The surface this binder covers on its target, a DUF1858 domain-containing protein from Bacteroidota, combines acidic helices with loops carrying a tryptophan and other nonpolar side chains. The binder, a 77-residue miniprotein, meets it with its third and fourth helices. All structures and binding outcomes here are computed, not measured.

Target sequence: MKPEINRQILVEDLIRDYPFAGRFLSDRGLQCIICGEPVWGTLEELALDKNYTEQQISELISALNQAAAVS

Starting binder: SEEERLRELARRYIRRLREREDRAGRLRILEEMHREMEGMSRAQARIFRIEFPLAARAEGAAFARQIRALLRIVYAR

Structure prediction before any mutation:
């Protein structure tokens, strides 16, 4: 069972359950693997750490869900 | 500096976690830590989120995995 892609999804769950997501995030400046392991915490926390605005986070979630629907 | 202060805070939490072997005690510490993180500025929280996993890993990979698993429970609440 795959978790819903929302702001509160843990990065480790997102990457594990959606194989495209690691590269997708990396392409957008959201490095999600450190020392061979997913970063700790939620997608929202990762995005905020990289200075995403609220609108950018909303757009990121939408884009991730769109990508998940076609893969 | 602010970075040094937050690094020391992360190390203090890791020492407290290492000193306890019981799950309930560790969860209480992690809940306390999470509440403290909620009180940080965005810039402070960013630094702490880098420093805490580093401090956990410095104690060993098995320890870091254990703490990470417990932290997932805190996030689920």
């Amino acid at each position: 069972m795959k978790p819903e892609i929302n702001r509160q999804i843990l990065v480790e769950d997102l990457i594990r359950d959606y194989p495209f997501a690691g590269r997708f995030l990396s392409d957008r400046g959201l490095q999600c693997i450190i020392c061979g392991e997913p970063v700790w915490g939620t997608l929202e926390e990762l995005a905020l750490d990289k200075n995403y605005t609220e609108q950018q986070i909303s757009e990121l979630i939408s884009a991730l869900n769109q990508a998940a629907a076609v893969s | 500096s602010e970075e040094e202060r937050l690094r020391e805070l992360a190390r203090r939490y890791i020492r407290r976690l290492r000193e306890r072997e019981d799950r309930a005690g560790r969860l209480r510490i992690l809940e306390e830590m999470h509440r403290e993180m909620e009180g940080m500025s965005r810039a402070q929280a960013r630094i702490f989120r880098i420093e805490f996993p580093l401090a956990a890993r410095a104690e060993g990979a098995a320890f870091a995995r254990q703490i990470r698993a417990l932290l997932r429970i805190v996030y689920a609440r």

Each mutant is built on the baseline, the best design so far, and compared with it. Residues belong to the binder unless marked as the target's.

Does Tyr75→Glu leave the target bound more firmly than the starting design does?

No, far less firmly, the prediction says. On helix 4, Tyr75 lies against target Leu10, Gly41 and Thr42 and hydrogen-bonds to target Glu45. The mutant cannot be placed reliably, plausibly because glutamate repels that acidic partner.

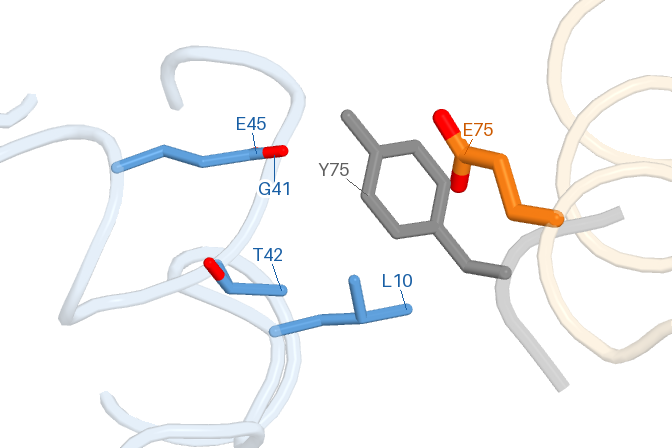
Tyr75→Glu, with the old side chain gray, the new one orange, and target Leu10, Gly41, Thr42 and Glu45 blue. Each close-up shows one of several predicted models, with close polar atoms joined by dashes; the discussion ignores those that don't recur across predictions.

Is the mutant with Arg42→His and Arg49→Phe predicted to be the better binder?

No, it is predicted to be much worse. On helix 3, Arg42 hydrogen-bonds to the backbone of target Tyr52, while Arg49 forms salt bridges with target Glu45 and Asp49. No dependable complex emerges. Lost positive charge may be responsible, but neither mutation is tested alone.

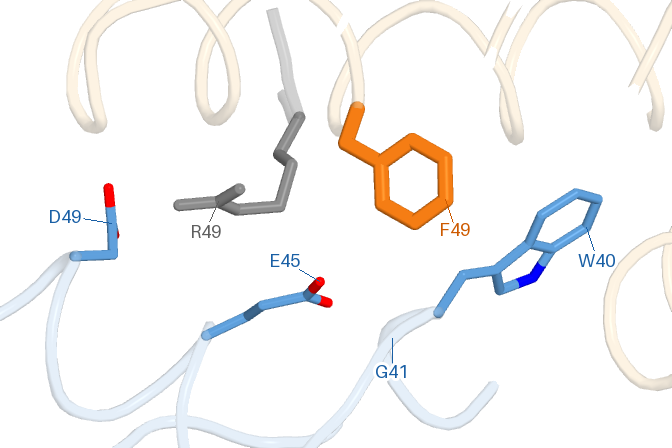
Arg49→Phe beside target Trp40, Gly41, Glu45 and Asp49.

If we introduce Ala45→Lys, should we expect the binder to improve?

Yes, improvement is expected, and Lys45 joins the baseline. Ala45 makes no lasting contact, and lysine only grazes target Asp49, though its charge may suit the acidic surroundings. Among other shifts, Arg49 gains packing and a backbone hydrogen bond with target Trp40, while Phe52 loses touch with that residue.

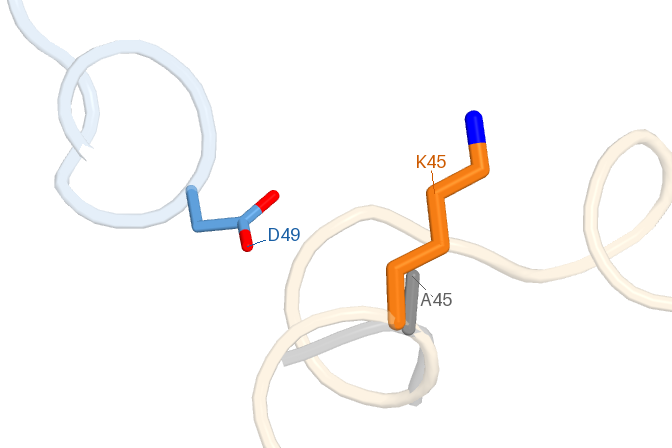
Ala45→Lys near target Asp49, with the earlier binder overlaid on the mutant's pose.

Do Ala61→Arg and Tyr75→Arg together hold the target more firmly?

Yes, more firmly in the model, and both are kept. On helix 4, Arg61 forms a salt bridge with target Glu37 where alanine had no steady partner. Arg75 trades tyrosine's packing and hydrogen bonds for a salt bridge with target Glu45. The binder also shifts, bringing Phe52 and Ala56 against target Trp40. Charge pairing probably helps, though the credit cannot be divided.

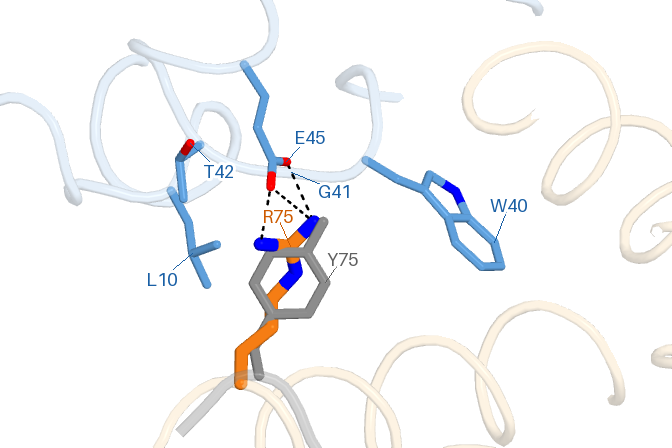
Tyr75→Arg among target Leu10, Trp40, Gly41, Thr42 and Glu45.

Is Arg72→Leu predicted to make a better binder?

No, the prediction is far worse. From helix 4, Arg72 rests on target Leu10 and pairs with target Glu12 and Asp13. Leucine offers no charge to those acids, which may be why the binder's placement becomes uncertain.

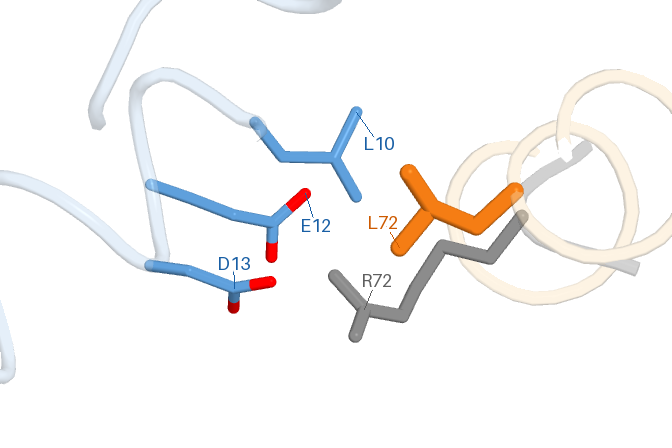
Arg72→Leu overlaid on the baseline pose, near target Leu10, Glu12 and Asp13.

Should we expect an improvement from Phe52→Asp?

No, expect a steep decline. Phe52, on helix 3, presses against target Trp40. A small, charged aspartate is presumably a poor neighbor for that ring, and no convincing complex is found.

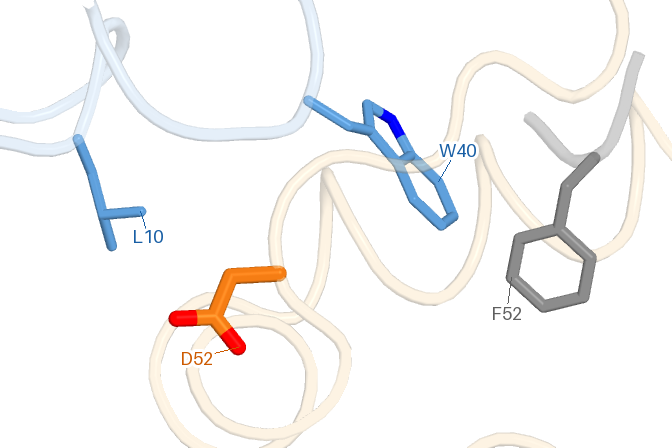
Phe52→Asp overlaid on the baseline pose, near target Leu10 and Trp40.

Would Arg75→Ile give a firmer hold on the target?

No, the predicted hold is much weaker. Isoleucine cannot replace the salt bridge to target Glu45, and the binder finds no clear position. With tyrosine and arginine tolerated but glutamate and isoleucine not, this site seems to need a long hydrogen-bond donor.

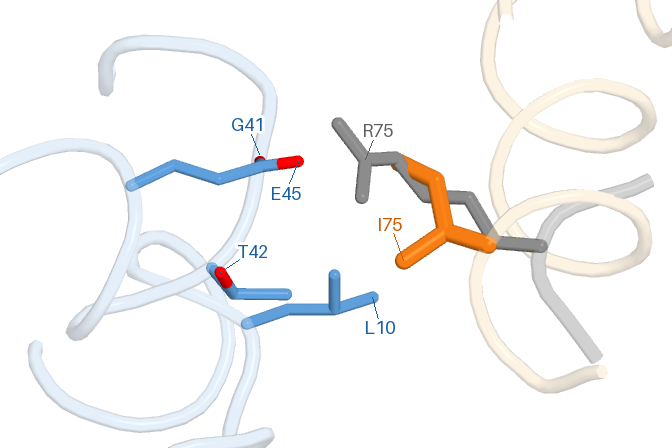
Arg75→Ile beside target Leu10, Gly41, Thr42 and Glu45.

Is the Arg68→Lys mutant predicted to bind better?

No, it is predicted to bind far worse. On helix 4, Arg68 bridges target Glu12 and Glu37, hydrogen-bonds to the target backbone at Pro38 and Val39, and leans on target Trp40. Lysine retains only the contacts with target Glu12 and Trp40. Its single amino group apparently cannot serve as many partners as arginine's broad guanidinium group.

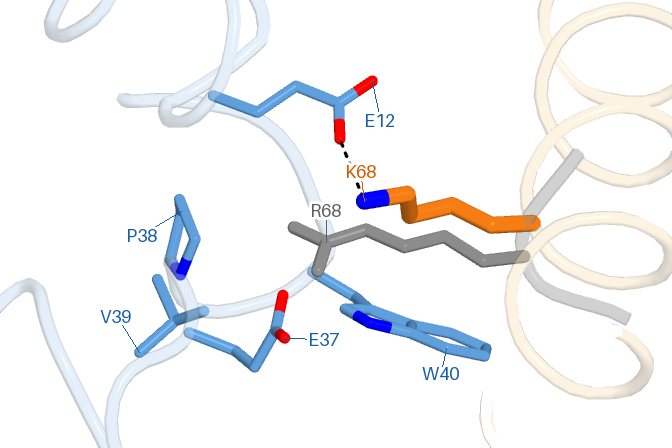
Arg68→Lys among target Glu12, Glu37, Pro38, Val39 and Trp40.

If we make Phe52→Leu, should binding improve?

No, expect a large drop. The contact at stake is again with target Trp40, and the mutant has no trustworthy fit. Since leucine and aspartate both fare badly, the aromatic ring's size and flatness probably matter beyond its being nonpolar.

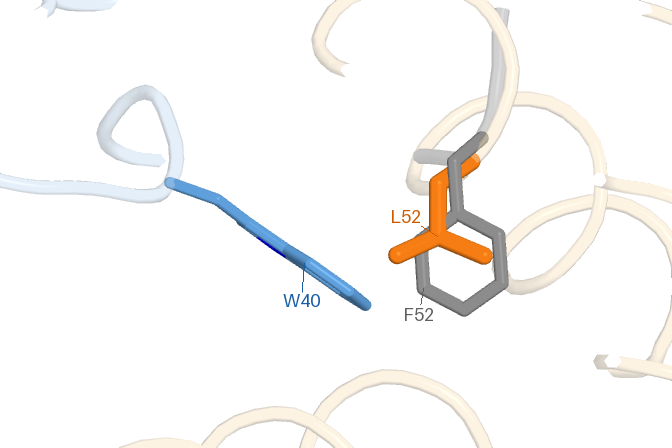
Phe52→Leu next to target Trp40.

Does Arg57→Tyr leave the target more firmly bound?

Yes, firmer binding is predicted, and Tyr57 enters the baseline. On helix 3, arginine offers a salt bridge to target Glu37. Tyrosine instead nestles against target Cys35, Glu37 and Trp40 and hydrogen-bonds to the tryptophan, so its ring and hydroxyl both seem suited to this loop. Meanwhile Arg65 pairs with target Glu37, and Leu54 reaches target Ile34.

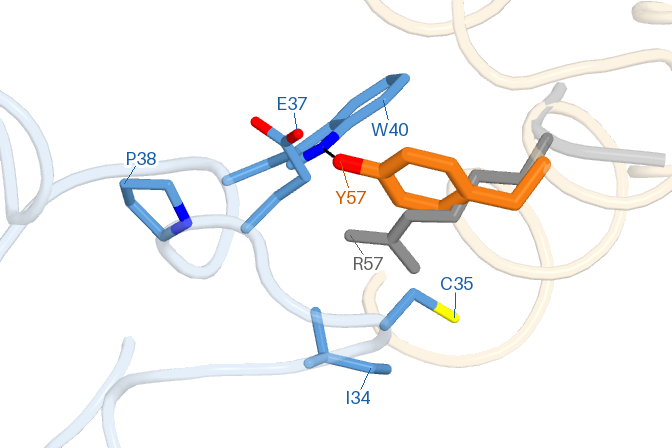
Arg57→Tyr beside target Ile34, Cys35, Glu37, Pro38 and Trp40.

Is the mutant carrying His34→Lys and Leu54→Val predicted to be better?

No, it is predicted to be comparable, and neither mutation is kept. Position 34, on helix 2, makes no steady contact either way. Valine, like leucine, touches target Ile34, so the smaller nonpolar side chain appears sufficient.

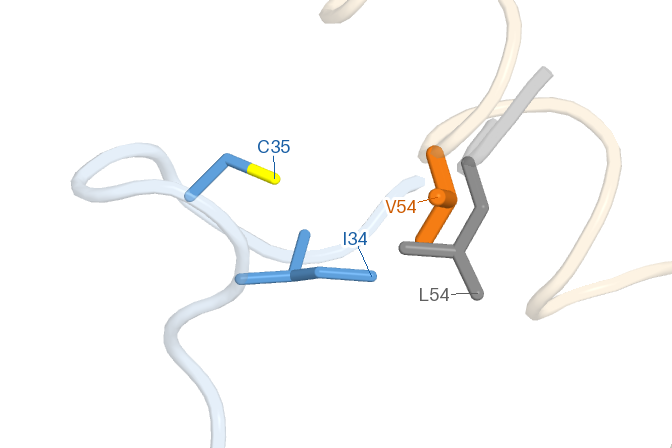
Leu54→Val near target Ile34 and Cys35.

With Phe48→His, should we expect a gain?

No, expect a sharp decline. Phe48, on helix 3, has no persistent target contact, yet the mutant cannot be positioned with confidence. The contacts do not explain this; the ring might support the binder's own fold.

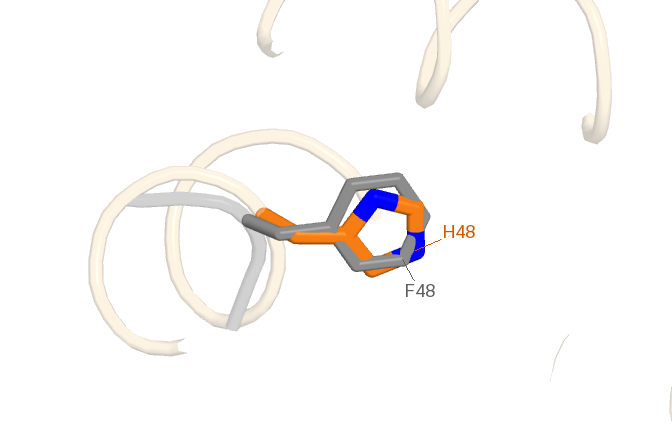
Phe48→His overlaid on the baseline pose, with no target residue close enough to draw.

Would Arg72→Ser tighten the binder's grip?

No, the modelled grip is far looser. Arg72 lies along target Leu10 and Glu12 and pairs with target Glu12 and Asp13. Serine, like leucine, leaves the complex ill-defined, suggesting a need for a long, positive side chain.

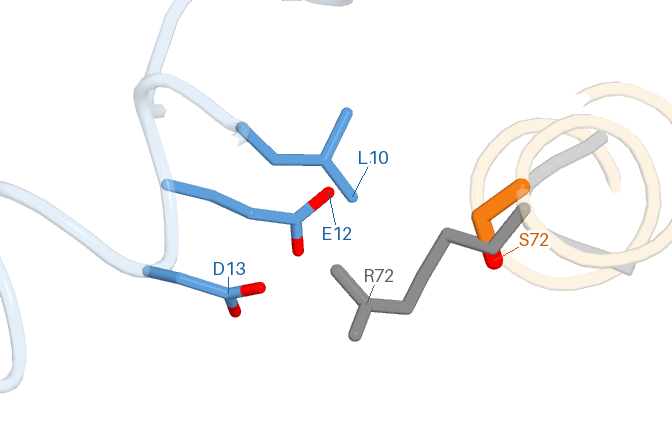
Arg72→Ser overlaid on the baseline pose, near target Leu10, Glu12 and Asp13.

Is Arg61→Pro predicted to outperform the baseline?

No, it is predicted to be worse. Arg61 pairs with target Glu37 and hydrogen-bonds to the backbone of target Cys35. Proline does neither and may distort helix 4. Leu54 also parts from target Ile34, and Tyr57 from target Cys35, although Arg42 gains contact with target Leu48.

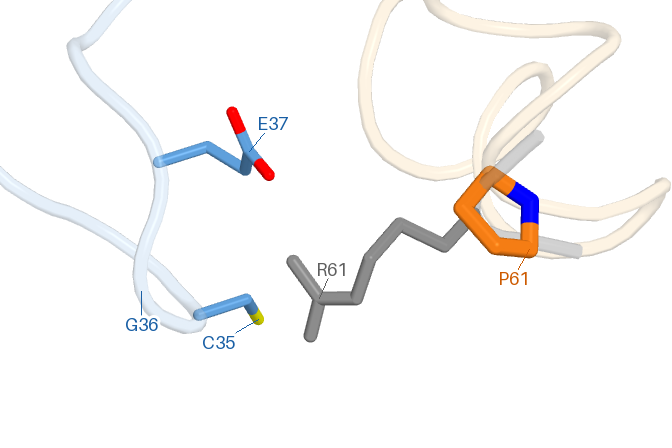
Arg61→Pro beside target Cys35, Gly36 and Glu37.

If we combine Arg49→Tyr with Tyr57→Arg, should the binder improve?

No, expect a severe decline. Arg49 touches target Glu45 and pairs with target Asp49, while Tyr57 fits the loop around target Trp40. Without them, no reliable arrangement appears. An earlier baseline docks with Arg57 and differs from this mutant only at position 49, which implicates the loss of Arg49.

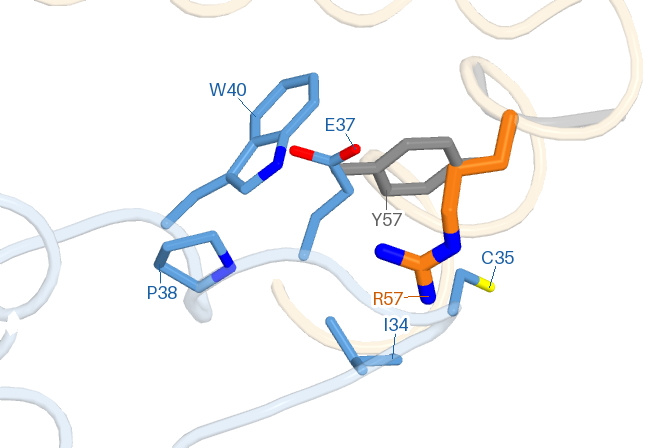
Tyr57→Arg overlaid on the baseline pose, near target Ile34, Cys35, Glu37, Pro38 and Trp40.

Do Arg46→Asp and Ala56→Val leave the target bound more firmly?

No, far less firmly by prediction. On helix 3, Arg46 rests on target Asp49 and hydrogen-bonds to its backbone, and Ala56 sits against target Trp40. The mutant's placement is unresolved. Aspartate may repel the acid and valine may crowd the ring, but their effects cannot be separated.

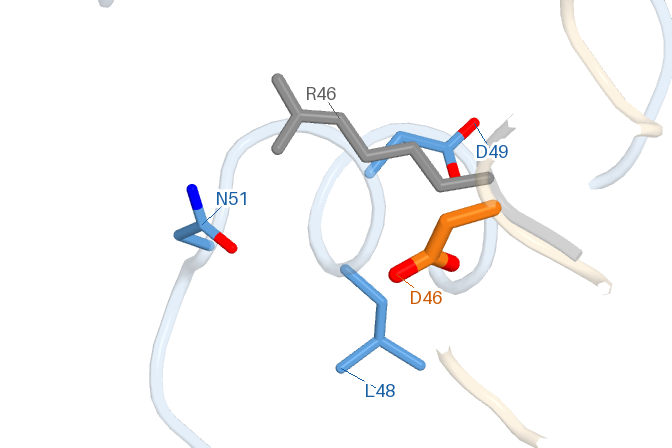
Arg46→Asp near target Leu48, Asp49 and Asn51.

The best design overall carries Ala45→Lys, Arg57→Tyr, Ala61→Arg and Tyr75→Arg. It is predicted to bind far better than the start, with a confidently modelled interface.

Final binder: SEEERLRELARRYIRRLREREDRAGRLRILEEMHREMEGMSRAQKRIFRIEFPLAAYAEGRAFARQIRALLRIVRAR

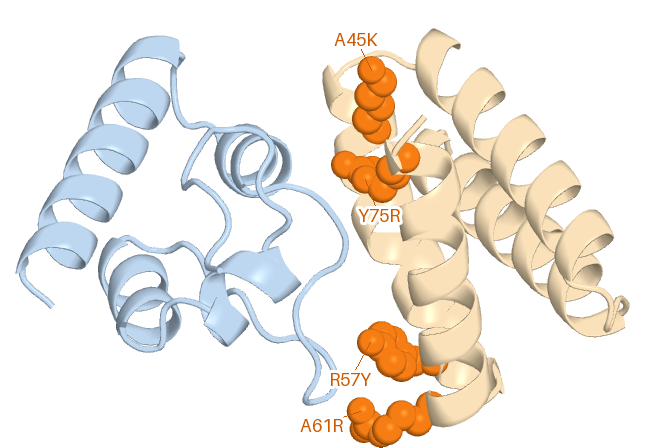
The final complex, with the target pale blue, the binder pale orange, and side chains that differ from the start as orange spheres.

What, then, does this target want from a binder?

The predictions favor enclosing target Trp40 with Phe52, Pro53, Ala56, Tyr57, Ile67, Arg68 and Leu71, with aromatic rings preferred at 52 and 57. Either leucine or valine at 54 can cover target Ile34. Around this core they favor arginines facing the acids: Arg49 at target Asp49, Arg61 and Arg65 at target Glu37, Arg68 between target Glu12 and Glu37, Arg72 at target Glu12 and Asp13, and Arg75 at target Glu45. Lysine at 45 helps at the edge.

They disfavor acidic or aliphatic replacements at 52 and 75, leucine or serine at 72, proline at 61, and even lysine at 68. Arg46, Arg49 and Ala56 look worth keeping, though that evidence comes from paired mutations. So does Phe48, despite its lack of steady contact with the target.